The target is a cupin domain-containing protein from Betaproteobacteria.

Target sequence: MGGPDYSPVFGGCVEGDRMMVAVMRAPAGKFADLHSHPNEQWIYILEGRLEFHIEDQVQILGPGAVIYIPAEKLHKAGALPDSDCVFFTCKDAASGLHGTKHPE

Starting antibody Fv, numbered sequentially along each chain: VH: EVQLQQSGAELARPGASVKLSCKASGYISTNHFMQWVKQRPGQGLEWIGAIKAFDGETRYIQNFKGKATLTADKSSSTAYMQLSSLASEDSAVYYCARFPTYDDNYARSYWGQGTSVTVSS VL: DIVMTQSPASLSMAIGEKVTIRCITSTDLKKILNWYQQKPGEPPKLLISEASNLAPGVPSRFSSSGYGTDFVFTIENMLSEDVADYYCLQIRHVPATFGGGTKLEIK

This is the structural model for those sequences.
């Protein structure tokens, strides 16, 4: 399963009645465009490092980090160049799988 | 614990090719780039390029395009660098390395012991 | 390519003195700058990652700070075992680039 046009992230997704979960791969050195989605999103980093941007904050997070993205909050992220970032993620199923790219 | 074991010293004539190896022991992710670095005697560190074993993606600094060719073998956890058309300026120590990244909440970096390449007529 | 201007190129210090090495970069690295130590005949050893995080087993007399384009590496109370070459390394952008190095000697 591939990601939307605004993100190079790809992986496998399983959709339940209320929740979607996935193990996703962010390719090393590639960055998603700024975007939002109606789902709350949780991310748990399994491998590699993710540079994460939300609300004027920039964080570089590695394995064991838990990231919370509130509903409709603009964010973007990318894996550092040295490694792919592999992460687990979940969202609610009712709001769809993909978000909305922020017009630049 | 991860160790990077590099192949032995090489003595070559101008115009020849050599292929250096770097074998990882212990756990190492195929998602991480294996880096290659050159150091001439008494000189600093010079990045050559890198390879990601997961999909074979390579990166090279412009100076080494055509000079160095990187390959990797996932089944043996071994990365290779072939240097072609050897000249005296290729005489150096060559390192394989993993640059800092997280495996277990710590940033870790591993370097091989280096392989000396000497080009002489 | 990112230019890493490391200074000084060489430095002679007495035991117990404070060592300061700088790395100025041509592009904003955020905090993604690393410091390595290399002793003669050895591969480089990671001292500090991400501008300020000590690698495991590295003594607390080593420290670094910086964000963006200006980074500083410090050894408090130099010891004889600190005689080595020191390099900054950026890995935020491809190609990765090293600073020119600093040779640290005992005065």
């Amino acid at each position: 399963m591939g990601g939307p046009d605004y993100s190079p992230v790809f992986g496998g997704c399983v959709e339940g009645d209320r929740m979607m979960v996935a193990v996703m791969r962010a390719p090393a050195g590639k960055f998603a465009d700024l975007h939002s989605h109606p789902n709350e999103q949780w991310i748990y980093i399994l491998e590699g490092r993710l540079e994460f941007h939300i609300e004027d904050q920039v964080q570089i997070l590695g394995p064991g980090a838990v990231i919370y993205i509130p509903a409709e909050k603009l964010h973007k992220a990318g894996a550092l160049p040295d490694s792919d970032c592999v992460f687990f993620t979940c969202k609610d199923a009712a709001s769809g799988l993909h978000g909305t790219k922020h017009p630049e | 614990e991860v160790q990077l074991q590099q192949s032995g010293a090489e003595l070559a004539r101008p115009g020849a090719s050599v292929k250096l190896s770097c074998k990882a022991s212990g756990y190492i992710s195929t998602n991480h780039f294996m880096q290659w670095v050159k150091q001439r005697p008494g000189q600093g560190l010079e990045w050559i390029g890198a390879i990601k074993a997961f999909d074979g993606e390579t990166r090279y600094i412009q100076n080494f395009k055509g000079k160095a060719t990187l390959t990797a073998d996932k089944s043996s956890s071994t990365a290779y660098m072939q240097l072609s058309s050897l000249a005296s300026e290729d005489s150096a120590v060559y390192y394989c390395a993993r640059f800092p990244t997280y495996d277990d909440n710590y940033a870790r970096s591993y370097w091989g012991q280096g392989t000396s390449v000497t080009v002489s007529s | 390519d990112i230019v890493m201007t490391q200074s000084p190129a060489s430095l002679s210090m007495a035991i117990g003195e404070k060592v300061t090495i700088r790395c100025i970069t041509s592009t904003d690295l955020k905090k993604i700058l690393n410091w390595y130590q290399q002793k003669p005949g050895e591969p480089p050893k990671l001292l500090i990652s991400e501008a300020s995080n000590l690698a495991p087993g590295v003594p607390s007399r080593f420290s670094s700070s910086g964000y963006g384009t200006d980074f500083v590496f410090t050894i408090e109370n130099m010891l004889s075992e600190d005689v080595a070459d020191y390099y900054c390394l950026q890995i935020r952008h491809v190609p990765a680039t090293f600073g020119g190095g600093t040779k640290l000697e005992i005065k």

All structures here are computed rather than measured, so every effect on binding is a prediction.

## Round 1

The edits are VH K52A, F99Y and D103I. Lys52 forms a salt bridge with the target's Asp84, Phe99 grazes its Asp82, and Asp103 has no steady partner.

The variant is predicted to bind less readily than the starting design. No reliable pose emerges, and losing the salt bridge is a plausible cause.

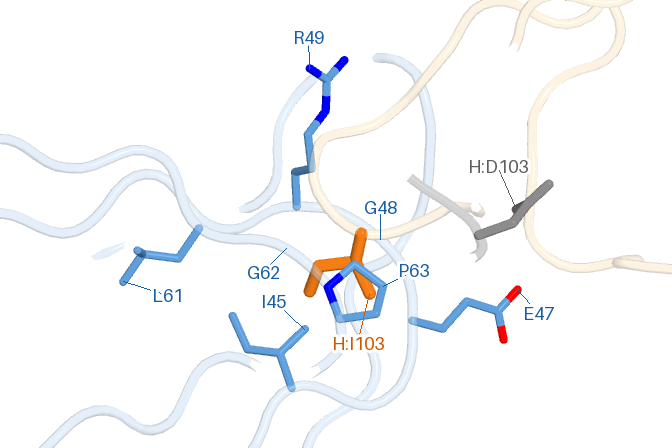
VH D103I overlaid on the earlier pose near target Glu47, Arg49 and Pro63, with the old side chain gray, the new one orange and target residues blue. The close-ups each come from a single predicted structure, whose polar contacts are dashed; the text goes by what most predictions agree on, which may be fewer bonds.

## Round 2

This round combines VH N31D and F33I with VL E50P. Asn31 hydrogen-bonds to target Arg25 and Glu47, Phe33 rests against target Ala28 and Asp82, and Glu50 pairs with target Arg49.

Predicted binding gets worse, and the pose is uncertain. Aspartate may be repelled by the target's Glu47 and Asp84, while proline cannot keep the salt bridge.

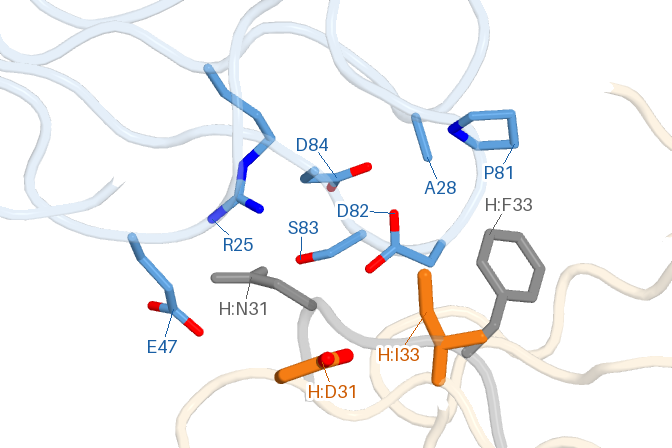
VH N31D and F33I overlaid on the earlier pose near target Arg25, Ala28, Glu47 and Asp82.

## Round 3

VH F33W, K52V and F54G alter the residues that meet target Ala28 and Asp82, Asp84, and Arg25, respectively.

Modelled binding moves downward, with no dependable placement. Valine cannot pair with Asp84, and tryptophan may be too bulky beside Ala28.

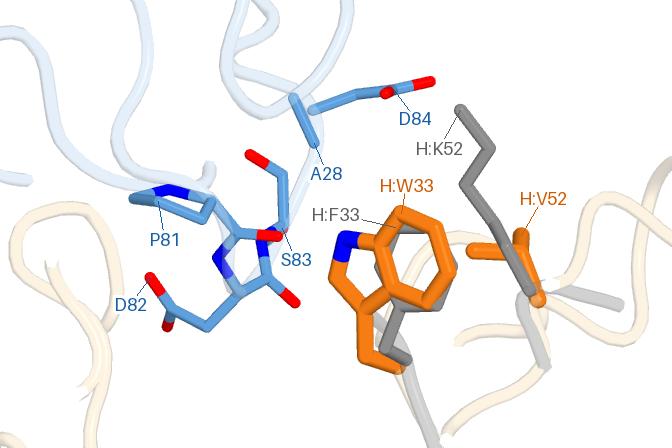
VH F33W and K52V overlaid on the earlier pose near target Ala28, Asp82 and Asp84.

## Round 4

Next come VH N31R and F54L with VL K31T. VH Asn31 and Phe54 both touch target Arg25, while VL Lys31 lies against target Ile60.

The set is a predicted setback, and its contacts are unresolved. One possibility is that the new arginine crowds and repels Arg25.

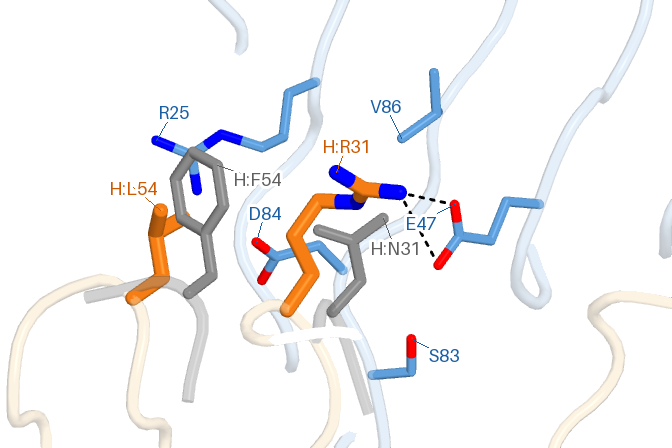
VH N31R and F54L near target Arg25, Glu47 and Asp84.

## Round 5

The edits are VH K52R and T101D with VL K30M. Lys52 pairs with target Asp84, Thr101 hydrogen-bonds to target Asp82, and Lys30 brushes target Glu51.

They are predicted to be unfavorable, leaving no clear pose. Arginine preserves the charge at 52, but Asp101 would bring a second carboxylate toward Asp82.

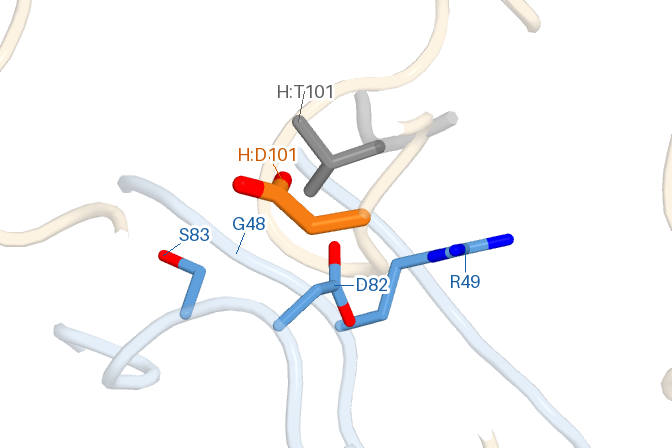
VH T101D overlaid on the earlier pose near target Arg49 and Asp82.

## Round 6

VH S29P, N31I and K52R replace two hydrogen-bond partners of target Glu47 and the lysine facing target Asp84.

The modelled complex appears less stable, and its geometry is uncertain. Proline and isoleucine lack polar side chains and may also disturb the first VH loop. Arg52 again shares any blame with other edits.

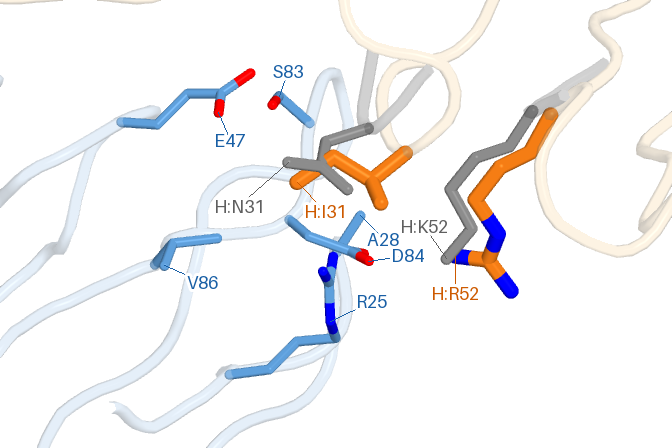
VH N31I and K52R overlaid on the earlier pose near target Arg25, Glu47 and Asp84.

## Round 7

This round tries VH T101V and Y106K with VL I32V. Thr101 bonds to target Asp82, Tyr106 has no steady contact, and Ile32 touches target Ile60.

The variant is predicted to bind more readily, and all three edits carry forward. Val32 now meets target Leu80, while Val101 and Lys106 have no steady partners. Packing appears between VH Arg59 and target Pro81, VL Lys30 and target Val58, and VL Ile91 and target Asp82. A slightly reseated interface may outweigh the lost hydrogen bond.

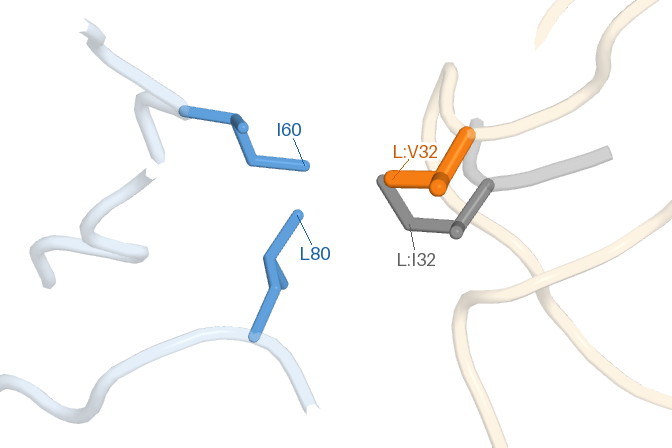
VL I32V near target Ile60 and Leu80.

## Round 8

VH Y102E joins VL K30Y and I91D. Tyr102 lies against target Arg49 and Pro63, Lys30 against target Val58, and Ile91 against target Asp82.

Predicted binding gets worse than for the best design so far. Glu102 touches Gly62 and Pro63 but leaves Arg49, despite their opposite charges. Tyr30 contacts Val58 and Ile60 and bonds to the Val58 backbone, while Asp91 only skims Arg49 and Pro81. VL Val32 and Val94 lose target Leu80 and Pro81, which may outweigh the gains.

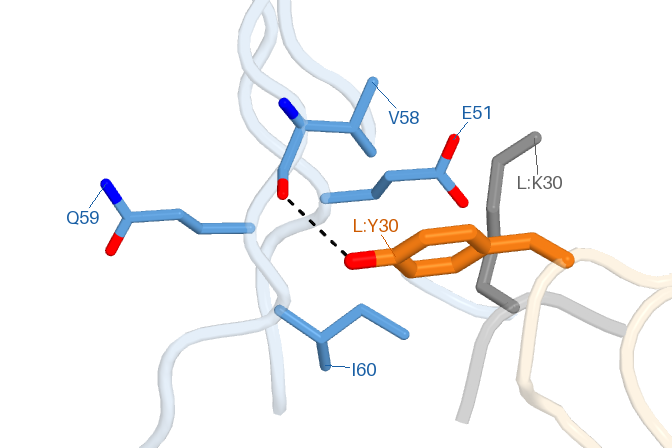
VL K30Y near target Glu51, Val58 and Ile60.

## Round 9

The edits are VH K52E with VL E50W and V94W. The old residues meet target Asp84, Arg49 and Pro81, respectively.

Modelled binding moves sharply downward, with no trustworthy pose. Removing two salt bridges, and turning one into likely repulsion, could explain it.

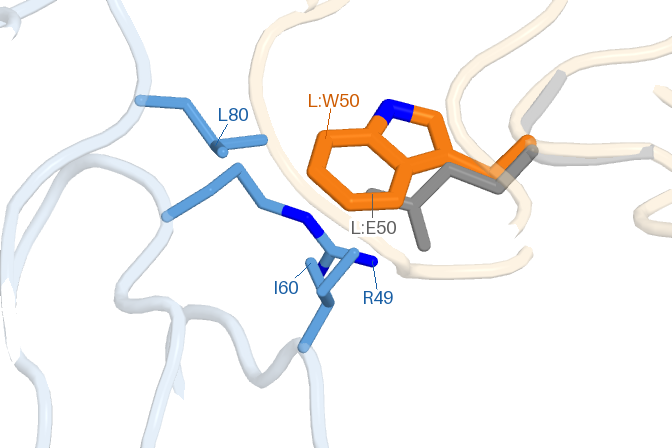
VL E50W overlaid on the earlier pose near target Arg49, Ile60 and Leu80.

## Round 10

VH K52Y and D104W come with VL V32Y. Lys52 pairs with target Asp84, Asp104 has no steady contact, and Val32 touches target Leu80.

Together they are a large predicted setback, and the pose is unresolved. The salt bridge is forfeited, and three new aromatic side chains may be hard to fit.

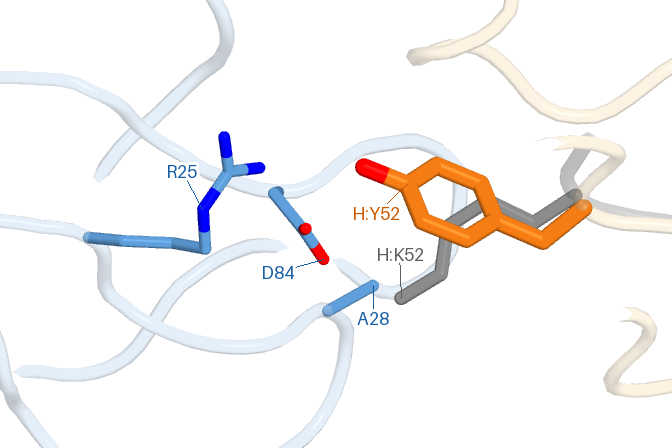
VH K52Y overlaid on the earlier pose near target Arg25, Ala28 and Asp84.

## Round 11

This round makes VH H32Y, P100R and N105F. His32 touches target Glu47 and bonds to target Ser83. Pro100 grazes target Asp82, and Asn105 grazes target Arg49 and Pro63.

The combination is predicted to be strongly unfavorable. Without a credible pose, crowding or a reshaped third VH loop are only guesses.

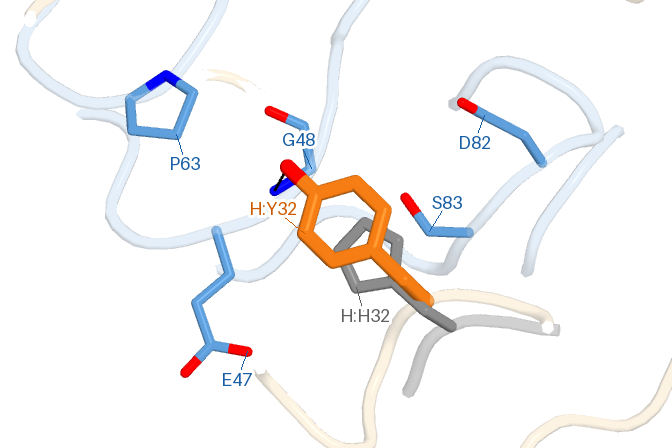
VH H32Y near target Glu47, Asp82 and Ser83.

## Round 12

VL K30Y and I91D return without Y102E, replacing the residues against target Val58 and Asp82.

The modelled complex appears far more stable than the best design so far, and both edits are kept. Tyr30 spreads across target Glu51 and Val58, a strand surface that plausibly suits a broad ring. Asp91 sits near the like-charged Asp82, and VH Phe33 loses its packing there, so the contacts explain the gain only partly.

The comparison with round 8 isolates VH Y102E as harmful, suggesting that Arg49 favors a ring beside it over an acid at 102.

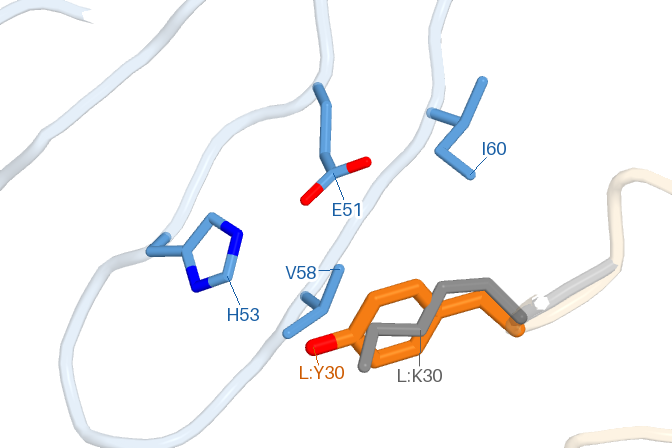
VL K30Y near target Glu51, His53, Val58 and Ile60.

## Round 13

The edits are VH F54G and A107L with VL L29V. Phe54 rests on target Arg25, and the other two have no steady contact.

The variant is predicted to bind more readily, and all three carry forward. Gly54 and Val29 have no steady partners, but Leu107 reaches target Arg49, whose aliphatic stem can suit leucine. VH Pro100 gains a backbone hydrogen bond to Arg49, Gln35 bonds to target Asp82, and Phe33 packs there again.

VH Ser29 and Asn31 lose their hydrogen bonds to target Glu47, and Asn31 also releases Arg25. A closer fit around Arg49 and Asp82 apparently matters more.

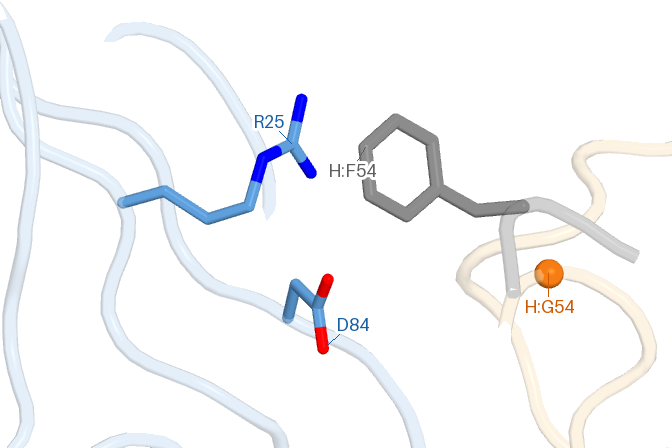
VH F54G near target Arg25 and Asp84.

## Round 14

VH N31Y and V101A accompany VL R92Y. Asn31 bonds to target Asp84 backbone to backbone, and Val101 now touches target Asp82. Arg92 lies against target Phe31 and pairs with target Glu51.

Predicted binding gets much worse, with no settled pose. Losing the Glu51 salt bridge is a likely contributor, and Tyr31 may crowd the Asp84 loop.

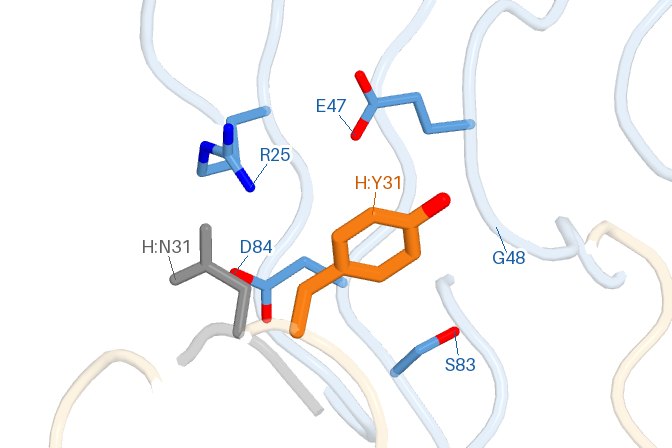
VH N31Y near target Arg25, Glu47 and Asp84.

## Round 15

This round tries VH F33Y, F99L and L107R. Both phenylalanines flank target Asp82, with Phe33 also bonding to its backbone and touching target Ala28. Leu107 lies against target Arg49.

Modelled binding moves steeply downward. Tyr33 keeps only its packing against Asp82, while Leu99 and Arg107 have no steady contacts, the latter perhaps repelled by Arg49. The hydrogen bonds from VH Gln35 and Pro100 disappear. VH Asn31 regains Arg25 and Glu47, apparently too little to compensate.

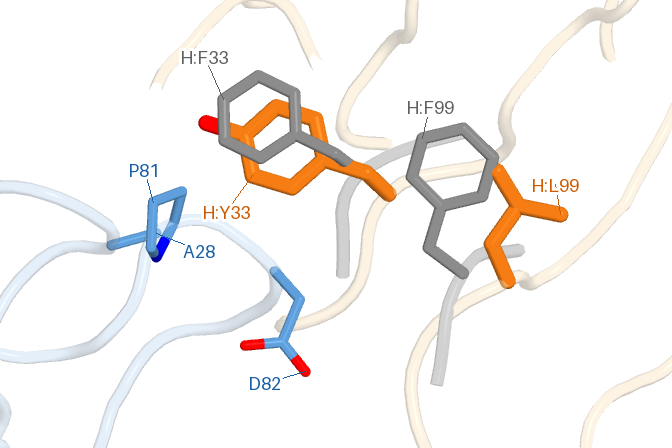
VH F33Y and F99L near target Ala28, Pro81 and Asp82.

## What the target wants

The best design overall comes from round 13 and is predicted to bind far better than the start. It carries VH F54G, T101V, Y106K and A107L, plus VL L29V, K30Y, I32V and I91D.

Final sequence: VH: EVQLQQSGAELARPGASVKLSCKASGYISTNHFMQWVKQRPGQGLEWIGAIKAGDGETRYIQNFKGKATLTADKSSSTAYMQLSSLASEDSAVYYCARFPVYDDNKLRSYWGQGTSVTVSS VL: DIVMTQSPASLSMAIGEKVTIRCITSTDVYKVLNWYQQKPGEPPKLLISEASNLAPGVPSRFSSSGYGTDFVFTIENMLSEDVADYYCLQDRHVPATFGGGTKLEIK

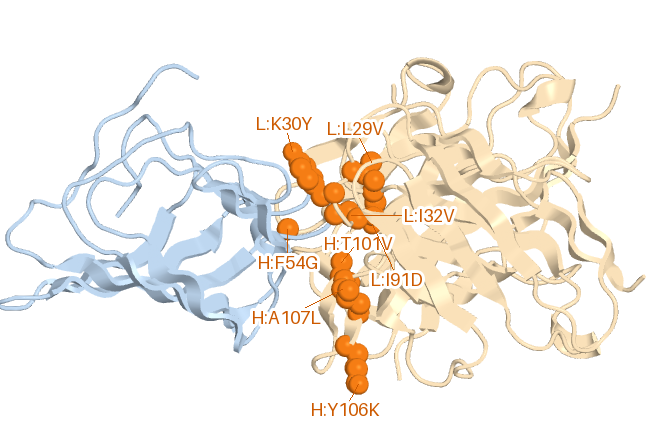
The whole final complex, with the target pale blue, the binder pale orange and side chains that differ from the start as orange spheres.

The predictions favor a close fit around the target's Pro81–Asp84 loop. VH Phe33, Phe99 and Val101 pack against Asp82, while Gln35 and Arg59 supply hydrogen bonds and the compact Asn31 meets Asp84. Three salt bridges persist: VH Lys52 to target Asp84, VL Glu50 to target Arg49, and VL Arg92 to target Glu51.

Beside target Arg49, the predictions favor a ring at VH 102 and a nonpolar side chain at VH 107. They also favor VL Tyr30 across target Glu51, Val58 and Ile60, with small hydrophobic residues at VL 32 and 94 against target Leu80 and Pro81. Contacts with target Arg25 and Glu47 look dispensable.

The predictions argue against glutamate at VH 102. Less certainly, since those edits came in groups, they also argue against breaking the salt bridges, replacing VH Asn31 or Phe33, and adding bulk at already snug positions.